The target surface covered by this nanobody is a helical patch with adjoining loops, where aromatic and aliphatic side chains lie among charged ones. It belongs to a DUF4124 domain-containing protein from Xanthomonadales.

Target sequence: MQTLFAIALALNVSLPGATYKCRDAQGNWTAQACISAAPLPESDYIRQQRLRQAVYKQRRDVRDRLSMYCFRQDTRGSLYDCVDQQMLAYDIINQLAKQLGPISPNSAKLAGCMAENLDARSQATDYRRTMECYFLR

Starting nanobody: QVQLVESGGGLVRTGGSLRLSCAASGSTSGLAIWKWYRQAPGLQREWIATIDSDEEPEYASSVEGRFTGSRENEETVYLYLNNLEPEDTAVYYCEVFIPRSFRLYWGQGTQVTVSS

Computed backbone of the complex, before any changes:
């Protein structure tokens, strides 16, 4: 019995996912009590890391769509310059959207400019043309 | 790493036809976009065709109606050259872009020579 208890504690530490160590009524560590308990609240550190990873994934997915958009229309070997310029414009548009907030005449204008410049083939927004639409019109 | 190999070039008379192939060694991830270019001696490389997996190919005006691009599978594309003229004499290259690796790849080219 003591050997099985020690093995269960060791195996519980090695299990995948959110495994919690809990104390029973005698103060001993047990995996079985943790299995029935509600998960602990997500820490601020874990929340910040998940958010940071989601932002990186979103930015990479945008770059991938823009790279296909840029490559499809490229006839002169300007792919990487096109992508760099689009990603700069994307970063500017994101910062602008944060400053405008969700409900204003200017946020409605920005949304309209983005919709006007969506390429159906690549599902990429042309952020350079979006900037021109918003700032110069 | 992807390597492209063009083939199917050769000597042909005016009005003749050829089929060029471009085969990739290695994974293209299925979302690659393929292009054909050509370069005649002393001239700049000229875009000829763009081949997308789900869309109709696009062509330069100089070859539209005579050349047809197609995708056989994820690793092979063709370019059908019809009604060839001496001005079509060039080295023909394929190019592929793979978004996940953010890499362009070029083949070594295949020579097409059209005699009058």
């Amino acid at each position: 019995m003591q050997t099985l208890f020690a093995i269960a504690l060791a195996l519980n530490v090695s299990l995948p996912g959110a495994t919690y160590k809990c104390r029973d009524a005698q103060g001993n560590w047990t995996a079985q009590a943790c299995i029935s308990a509600a998960p602990l609240p997500e820490s601020d550190y874990i929340r910040q890391q998940r958010l940071r990873q989601a932002v990186y994934k979103q930015r990479r997915d945008v770059r991938d769509r823009l790279s296909m958009y840029c490559f499809r229309q490229d006839t002169r070997g300007s792919l990487y310059d096109c992508v760099d310029q689009q990603m700069l414009a994307y970063d500017i548009i994101n910062q602008l959207a944060k400053q405008l907030g969700p409900i204003s005449p200017n946020s409605a204008k920005l949304a309209g400019c983005m919709a006007e410049n969506l390429d159906a083939r690549s599902q990429a927004t042309d952020y350079r043309r979006t900037m021109e639409c918003y700032f110069l019109r | 790493q992807v390597q492209l190999v063009e083939s199917g070039g050769g000597l042909v008379r005016t009005g003749g036809s050829l089929r060029l192939s471009c085969a990739a060694s290695g994974s293209t991830s299925g979302l690659a976009i393929w292009k054909w270019y050509r370069q005649a001696p002393g001239l700049q490389r000229e875009w000829i065709a763009t081949i997308d997996s789900d869309e109709e190919p696009e062509y330069a005006s100089s070859v539209e109606g005579r050349f047809t691009g197609s995708r056989e599978n994820e690793e092979t594309v063709y370019l059908y050259l019809n009604n060839l003229e001496p001005e079509d004499t060039a080295v023909y290259y394929c190019e592929v872009f793979i978004p996940r690796s953010f890499r362009l790849y070029w083949g070594q080219g295949t020579q097409v020579t059209v005699s009058s």

Structures and outcomes alike are computed, so a model's score, rather than an experiment, decides each comparison. Numbering runs sequentially along each chain, without an antibody scheme. Each variant is made from and compared with the best so far, called the working design.

The first variant is I33L/F102L. I33, in CDR1, rests against target M68, F71 and R72, while F102, in CDR3, lies across target R63, S67, Y80 and V83. The result is a predicted gain, and this becomes the working design. L33 keeps the same partners, whereas L102 packs only against R63 and retains a backbone hydrogen bond to Y80. Binder R100 gains contacts with target R60 and R63, although other interactions lapse. The loop may settle better, but neither substitution can be credited alone.

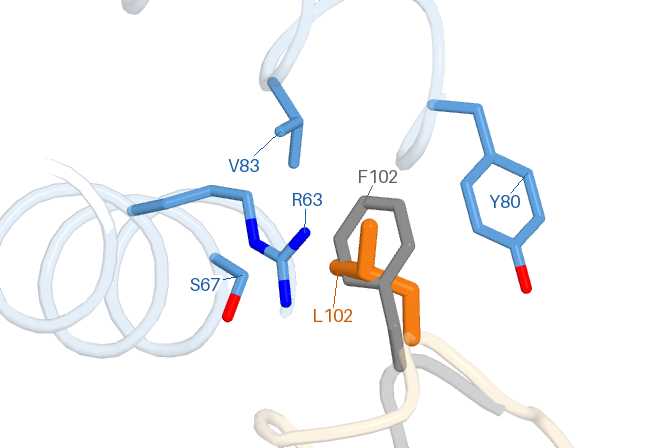
F102L beside target R63, S67, Y80 and V83, with the old side chain gray, the new one orange and target residues blue. These views use one predicted model apiece and draw its polar contacts as dashes; a bond that most other predictions lack is treated as absent in the text.

D52Y replaces a CDR2 aspartate that forms a salt bridge with target R72. The variant is inferior by the score and has no reliable pose. Tyrosine removes the negative charge and adds bulk, either of which could spoil the pairing with arginine.

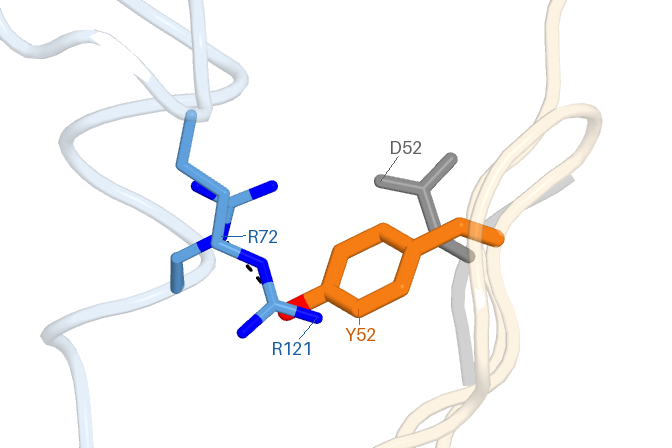
D52Y with target R72 and R121.

R100Y/L102K alters CDR3 twice. R100 forms a salt bridge with target D64 and touches R60 and R63, and L102 also leans on target R63. The modelled interaction gets much weaker, and the nanobody cannot be placed with confidence. Losing the salt bridge while putting a positive charge near R63 is a plausible cause.

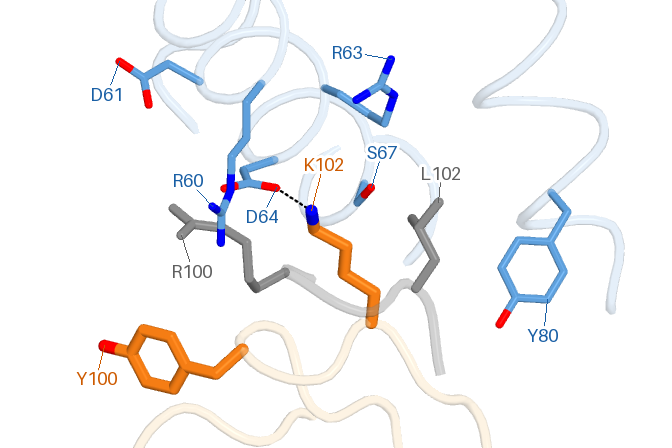
R100Y/L102K with target R60, D61, R63, D64, S67 and Y80.

R100N/L102F changes the same two neighbors of target R63, again replacing the partner of D64. A predicted loss follows. F102 recovers its original broad packing, but N100 makes no lasting contact, and several binder contacts with target R72 disappear. Asparagine is probably too short and lacks the charge to engage D64, though the returning phenylalanine may share the cost.

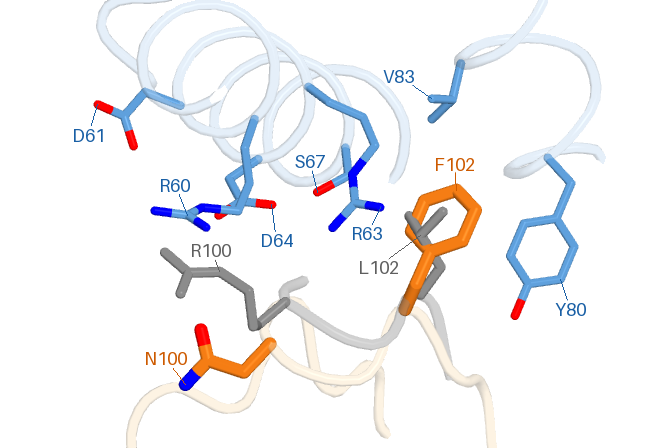
R100N/L102F with target R60, D61, R63, D64, S67, Y80 and V83.

L31K/D52N/L102W involves all three CDRs, where L31 touches target M68, D52 pairs with R72 and L102 meets R63. It is far inferior by the score, with no dependable pose. Asparagine preserves the size of aspartate but not its charge, so the lost salt bridge is one suspect among three simultaneous changes.

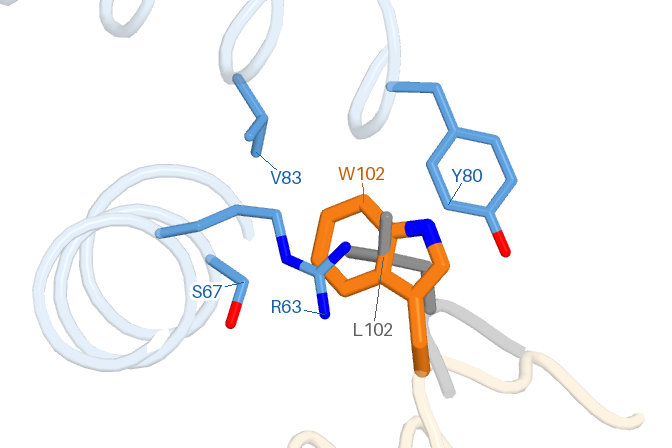
L102W with target R63, S67, Y80 and V83.

In L31E/K35G/F97D, the first substitution is again beside target M68. K35, in CDR1, packs against target F71 and hydrogen-bonds to the backbone of F71 and D74, while F97, in CDR3, covers target S67, F71 and L79. The predicted loss is large, and the pose is uncertain. Glycine cannot supply lysine's bonds, and acidic groups seem poor partners for this largely nonpolar surface.

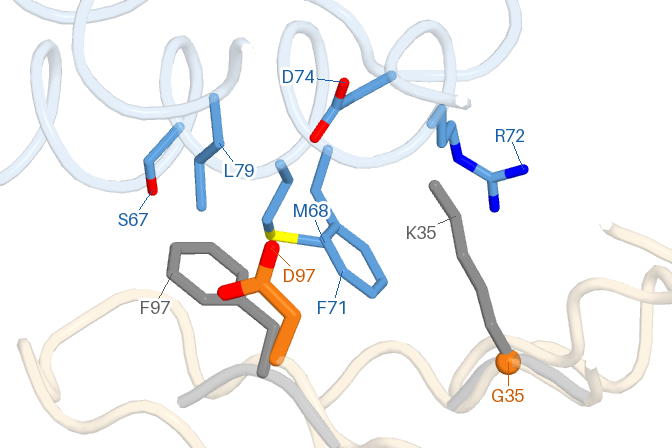
K35G/F97D laid onto the working design's pose, with target S67, M68, F71, R72, D74 and L79.

P99V exchanges a CDR3 proline that sits against target D64 and M68. The modelled interaction gets stronger, and the substitution is carried forward. V99 touches the same two residues, while binder L33 loses contact with target R72. The contacts do not explain the gain, although a small branched side chain without proline's backbone constraint may fit more comfortably.

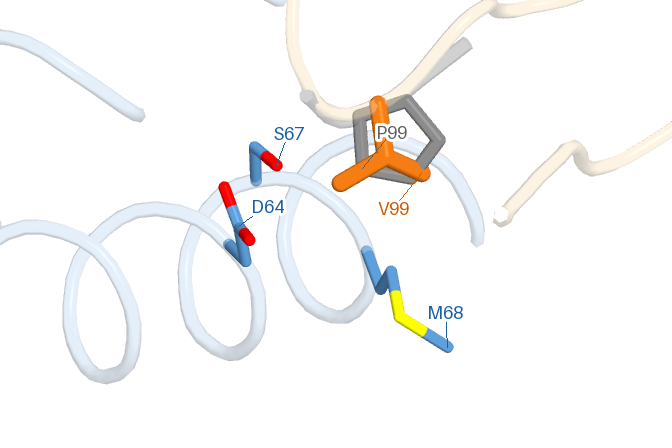
P99V with target D64, S67 and M68.

E56D shortens a CDR2 residue whose backbone hydrogen-bonds to target R121. The score is essentially unchanged, so the working design keeps glutamate. D56 makes the same bond, as expected of an interaction that does not use the side chain.

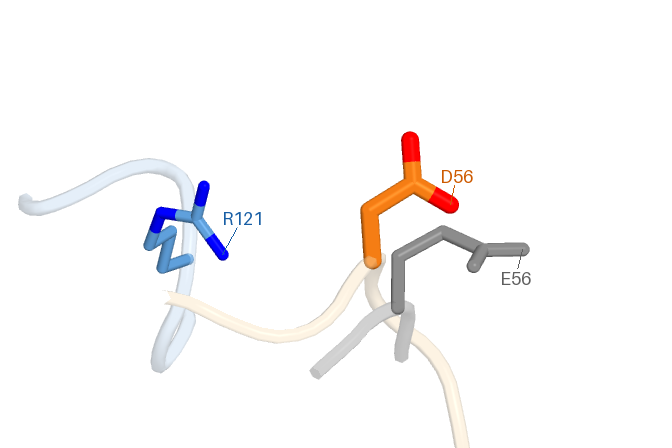
E56D with target R121.

L102M replaces the leucine that packs against target R63 and bonds through its backbone to Y80. The prediction is about level, and leucine stays. Methionine keeps both interactions and also reaches target S67, Y80 and V83. Touching more residues does not necessarily improve a design.

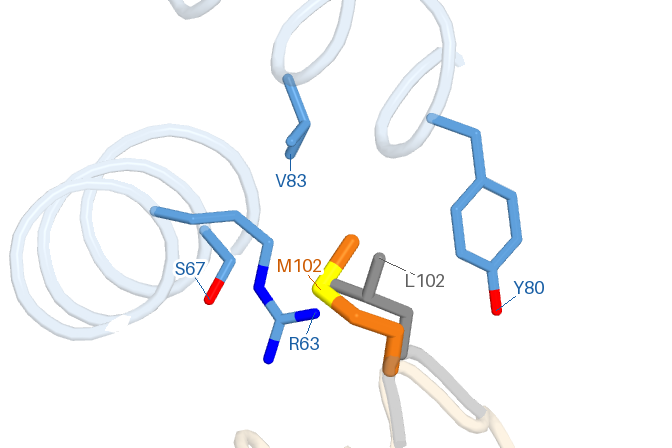
L102M with target R63, S67, Y80 and V83.

K35Y/E55W/F97S changes two residues that contact target F71, along with E55 in CDR2, which only grazes target R72 and R121. The modelled interaction weakens sharply, leaving no trustworthy pose. Tyrosine probably cannot reproduce lysine's backbone contacts, and serine offers little nonpolar surface. The effect of the tryptophan cannot be separated from these.

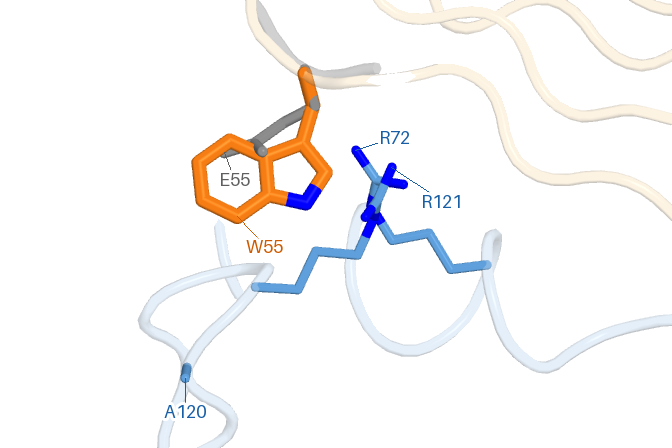
E55W laid onto the working design's pose, with target R72, A120 and R121.

L31F/L102W puts aromatic rings in place of the leucines touching target M68 and R63. This variant is far inferior by the score. F31 still meets M68, W102 spreads over R63, S67, Y80 and V83, and binder K35 gains a salt bridge with target D74. However, binder E58 loses its salt bridge with target R72 and its packing against R121, and binder E95 leaves target F71. The larger rings may shift the nanobody at the expense of these contacts.

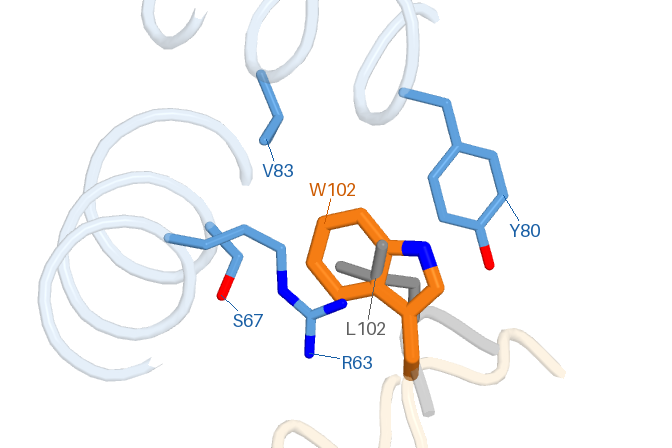
L102W with target R63, S67, Y80 and V83.

L33I/K35G/E95P changes three neighbors of target F71: L33, which also touches M68, the hydrogen-bonding K35, and E95 in CDR3. A large predicted loss results, with no convincing placement. Isoleucine was compatible with the starting pose, so the likelier causes are removal of the lysine and a proline that may distort the base of CDR3.

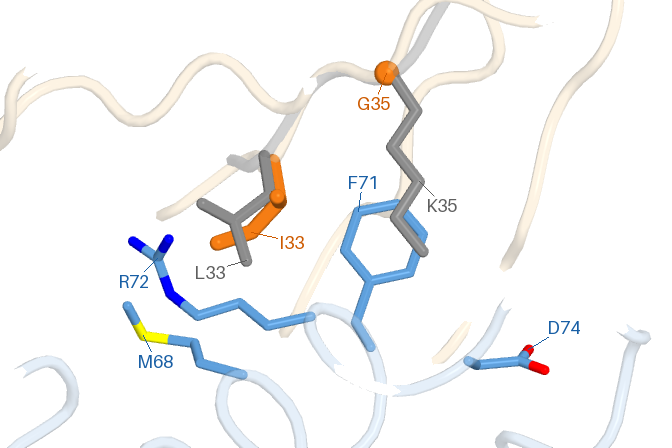
L33I/K35G laid onto the working design's pose, with target M68, F71, R72 and D74.

A32K/F97L combines a CDR1 position that has no consistent target contact with the phenylalanine covering target S67, F71 and L79. The variant is superior by the score and becomes the working design. K32 has no steady partner either. L97 keeps S67 and F71 but gives up L79, which binder L102 now contacts along with Y80 while leaving R63. Binder L33 regains target R72. A smaller hydrophobic residue at 97 may let CDR3 repack, although an indirect effect of K32 remains possible.

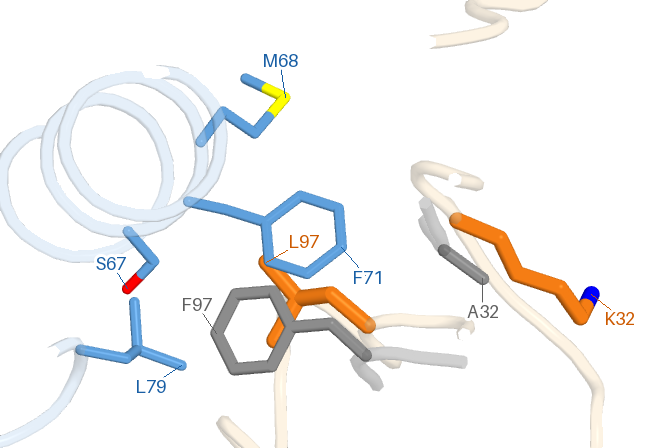
A32K/F97L with target S67, M68, F71 and L79.

R100K keeps the charge of the arginine that packs against target R60 and D64 and forms a salt bridge with the latter. The modelled interaction gets weaker, so arginine stays. K100 preserves the salt bridge and makes a backbone hydrogen bond to target R63, but the packing at this position is lost, as is the contact between binder L102 and target L79. Charge alone appears insufficient, and arginine's broad, flat guanidinium group probably matters too.

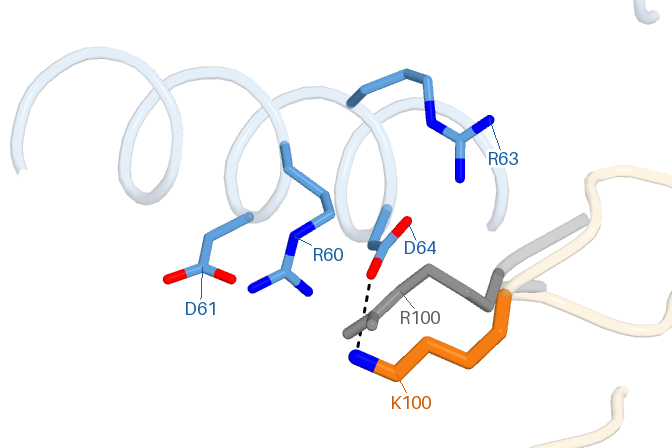
R100K with target R60, D61, R63 and D64.

L31K/E55V/E56D changes the leucine against target M68, the glutamate brushing target R121 and its neighbor, whose backbone bonds to R121. This is a predicted gain, and all three substitutions are kept. K31 still packs against M68, presumably through its aliphatic stem, V55 only skims R72 and R121, and D56 keeps the backbone bond. These similar contacts leave the gain unexplained. E56D alone made no difference earlier, which points tentatively to the other two. The result also suggests that L31K was not the main problem in L31K/D52N/L102W.

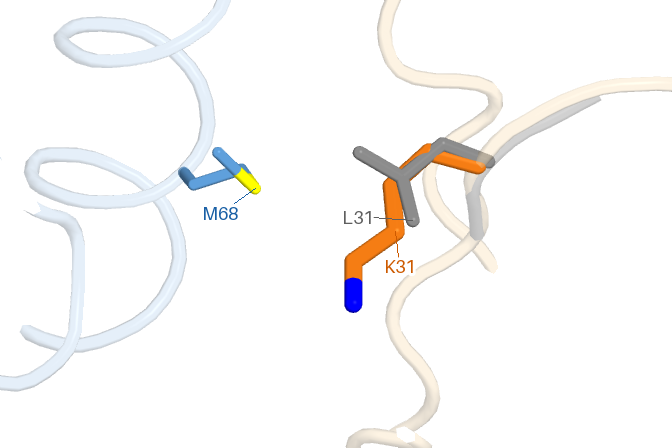
L31K with target M68.

V99H introduces an imidazole ring where valine nestles against target D64 and M68. The variant is far inferior by the score and yields no reliable pose. Since proline and valine both fit here, histidine is probably too large or too polar.

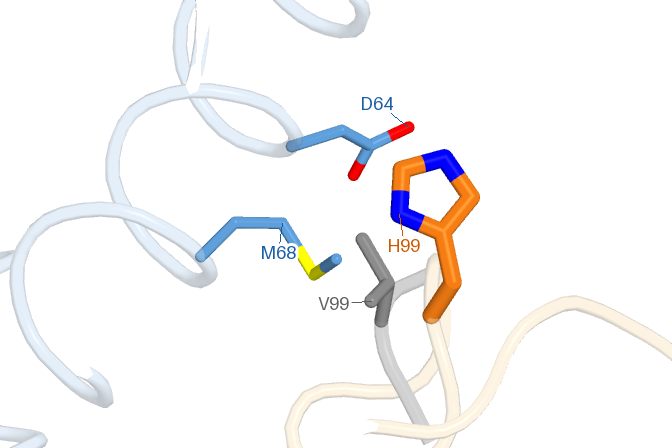
V99H with target D64 and M68.

The best design overall therefore carries L31K/A32K/I33L/E55V/E56D/F97L/P99V/F102L. It is far superior to the start by the score, and its interface is predicted with confidence.

Final nanobody: QVQLVESGGGLVRTGGSLRLSCAASGSTSGKKLWKWYRQAPGLQREWIATIDSDVDPEYASSVEGRFTGSRENEETVYLYLNNLEPEDTAVYYCEVLIVRSLRLYWGQGTQVTVSS

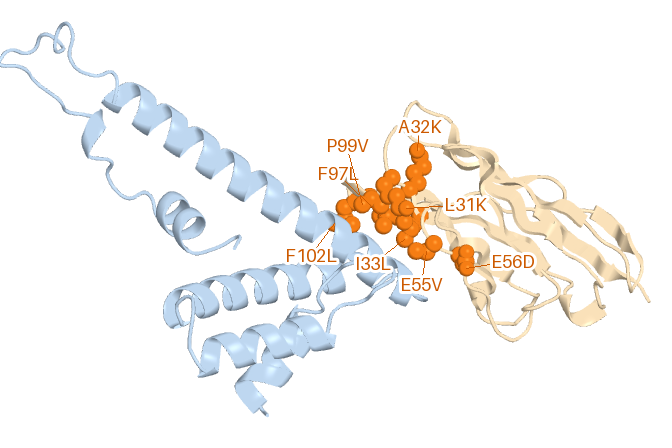
The whole final complex, with the target pale blue, the binder pale orange and side chains that differ from the start shown as orange spheres.

The predictions favor moderately sized aliphatic side chains over the target's patch of M68, F71, L79 and Y80. Leucines at binder positions 33, 97, 102 and 104 cover it, with valine at 99 beside M68. Methionine does about as well at 102, and lysine is accommodated at 31. Around this patch, the favored polar partners are binder K35 for the backbone of target F71 and D74, binder D52 and E58 for target R72 and R121, and arginine specifically at 100 for target D64.

The changes to avoid on their own evidence are tyrosine at 52, histidine at 99 and lysine at 100. Replacing K35, or putting aspartate or serine at 97 or tryptophan or lysine at 102, also accompanies large predicted losses, though always alongside other substitutions. In these models, a close fit that preserves the salt bridges and backbone hydrogen bonds counts for more than added bulk.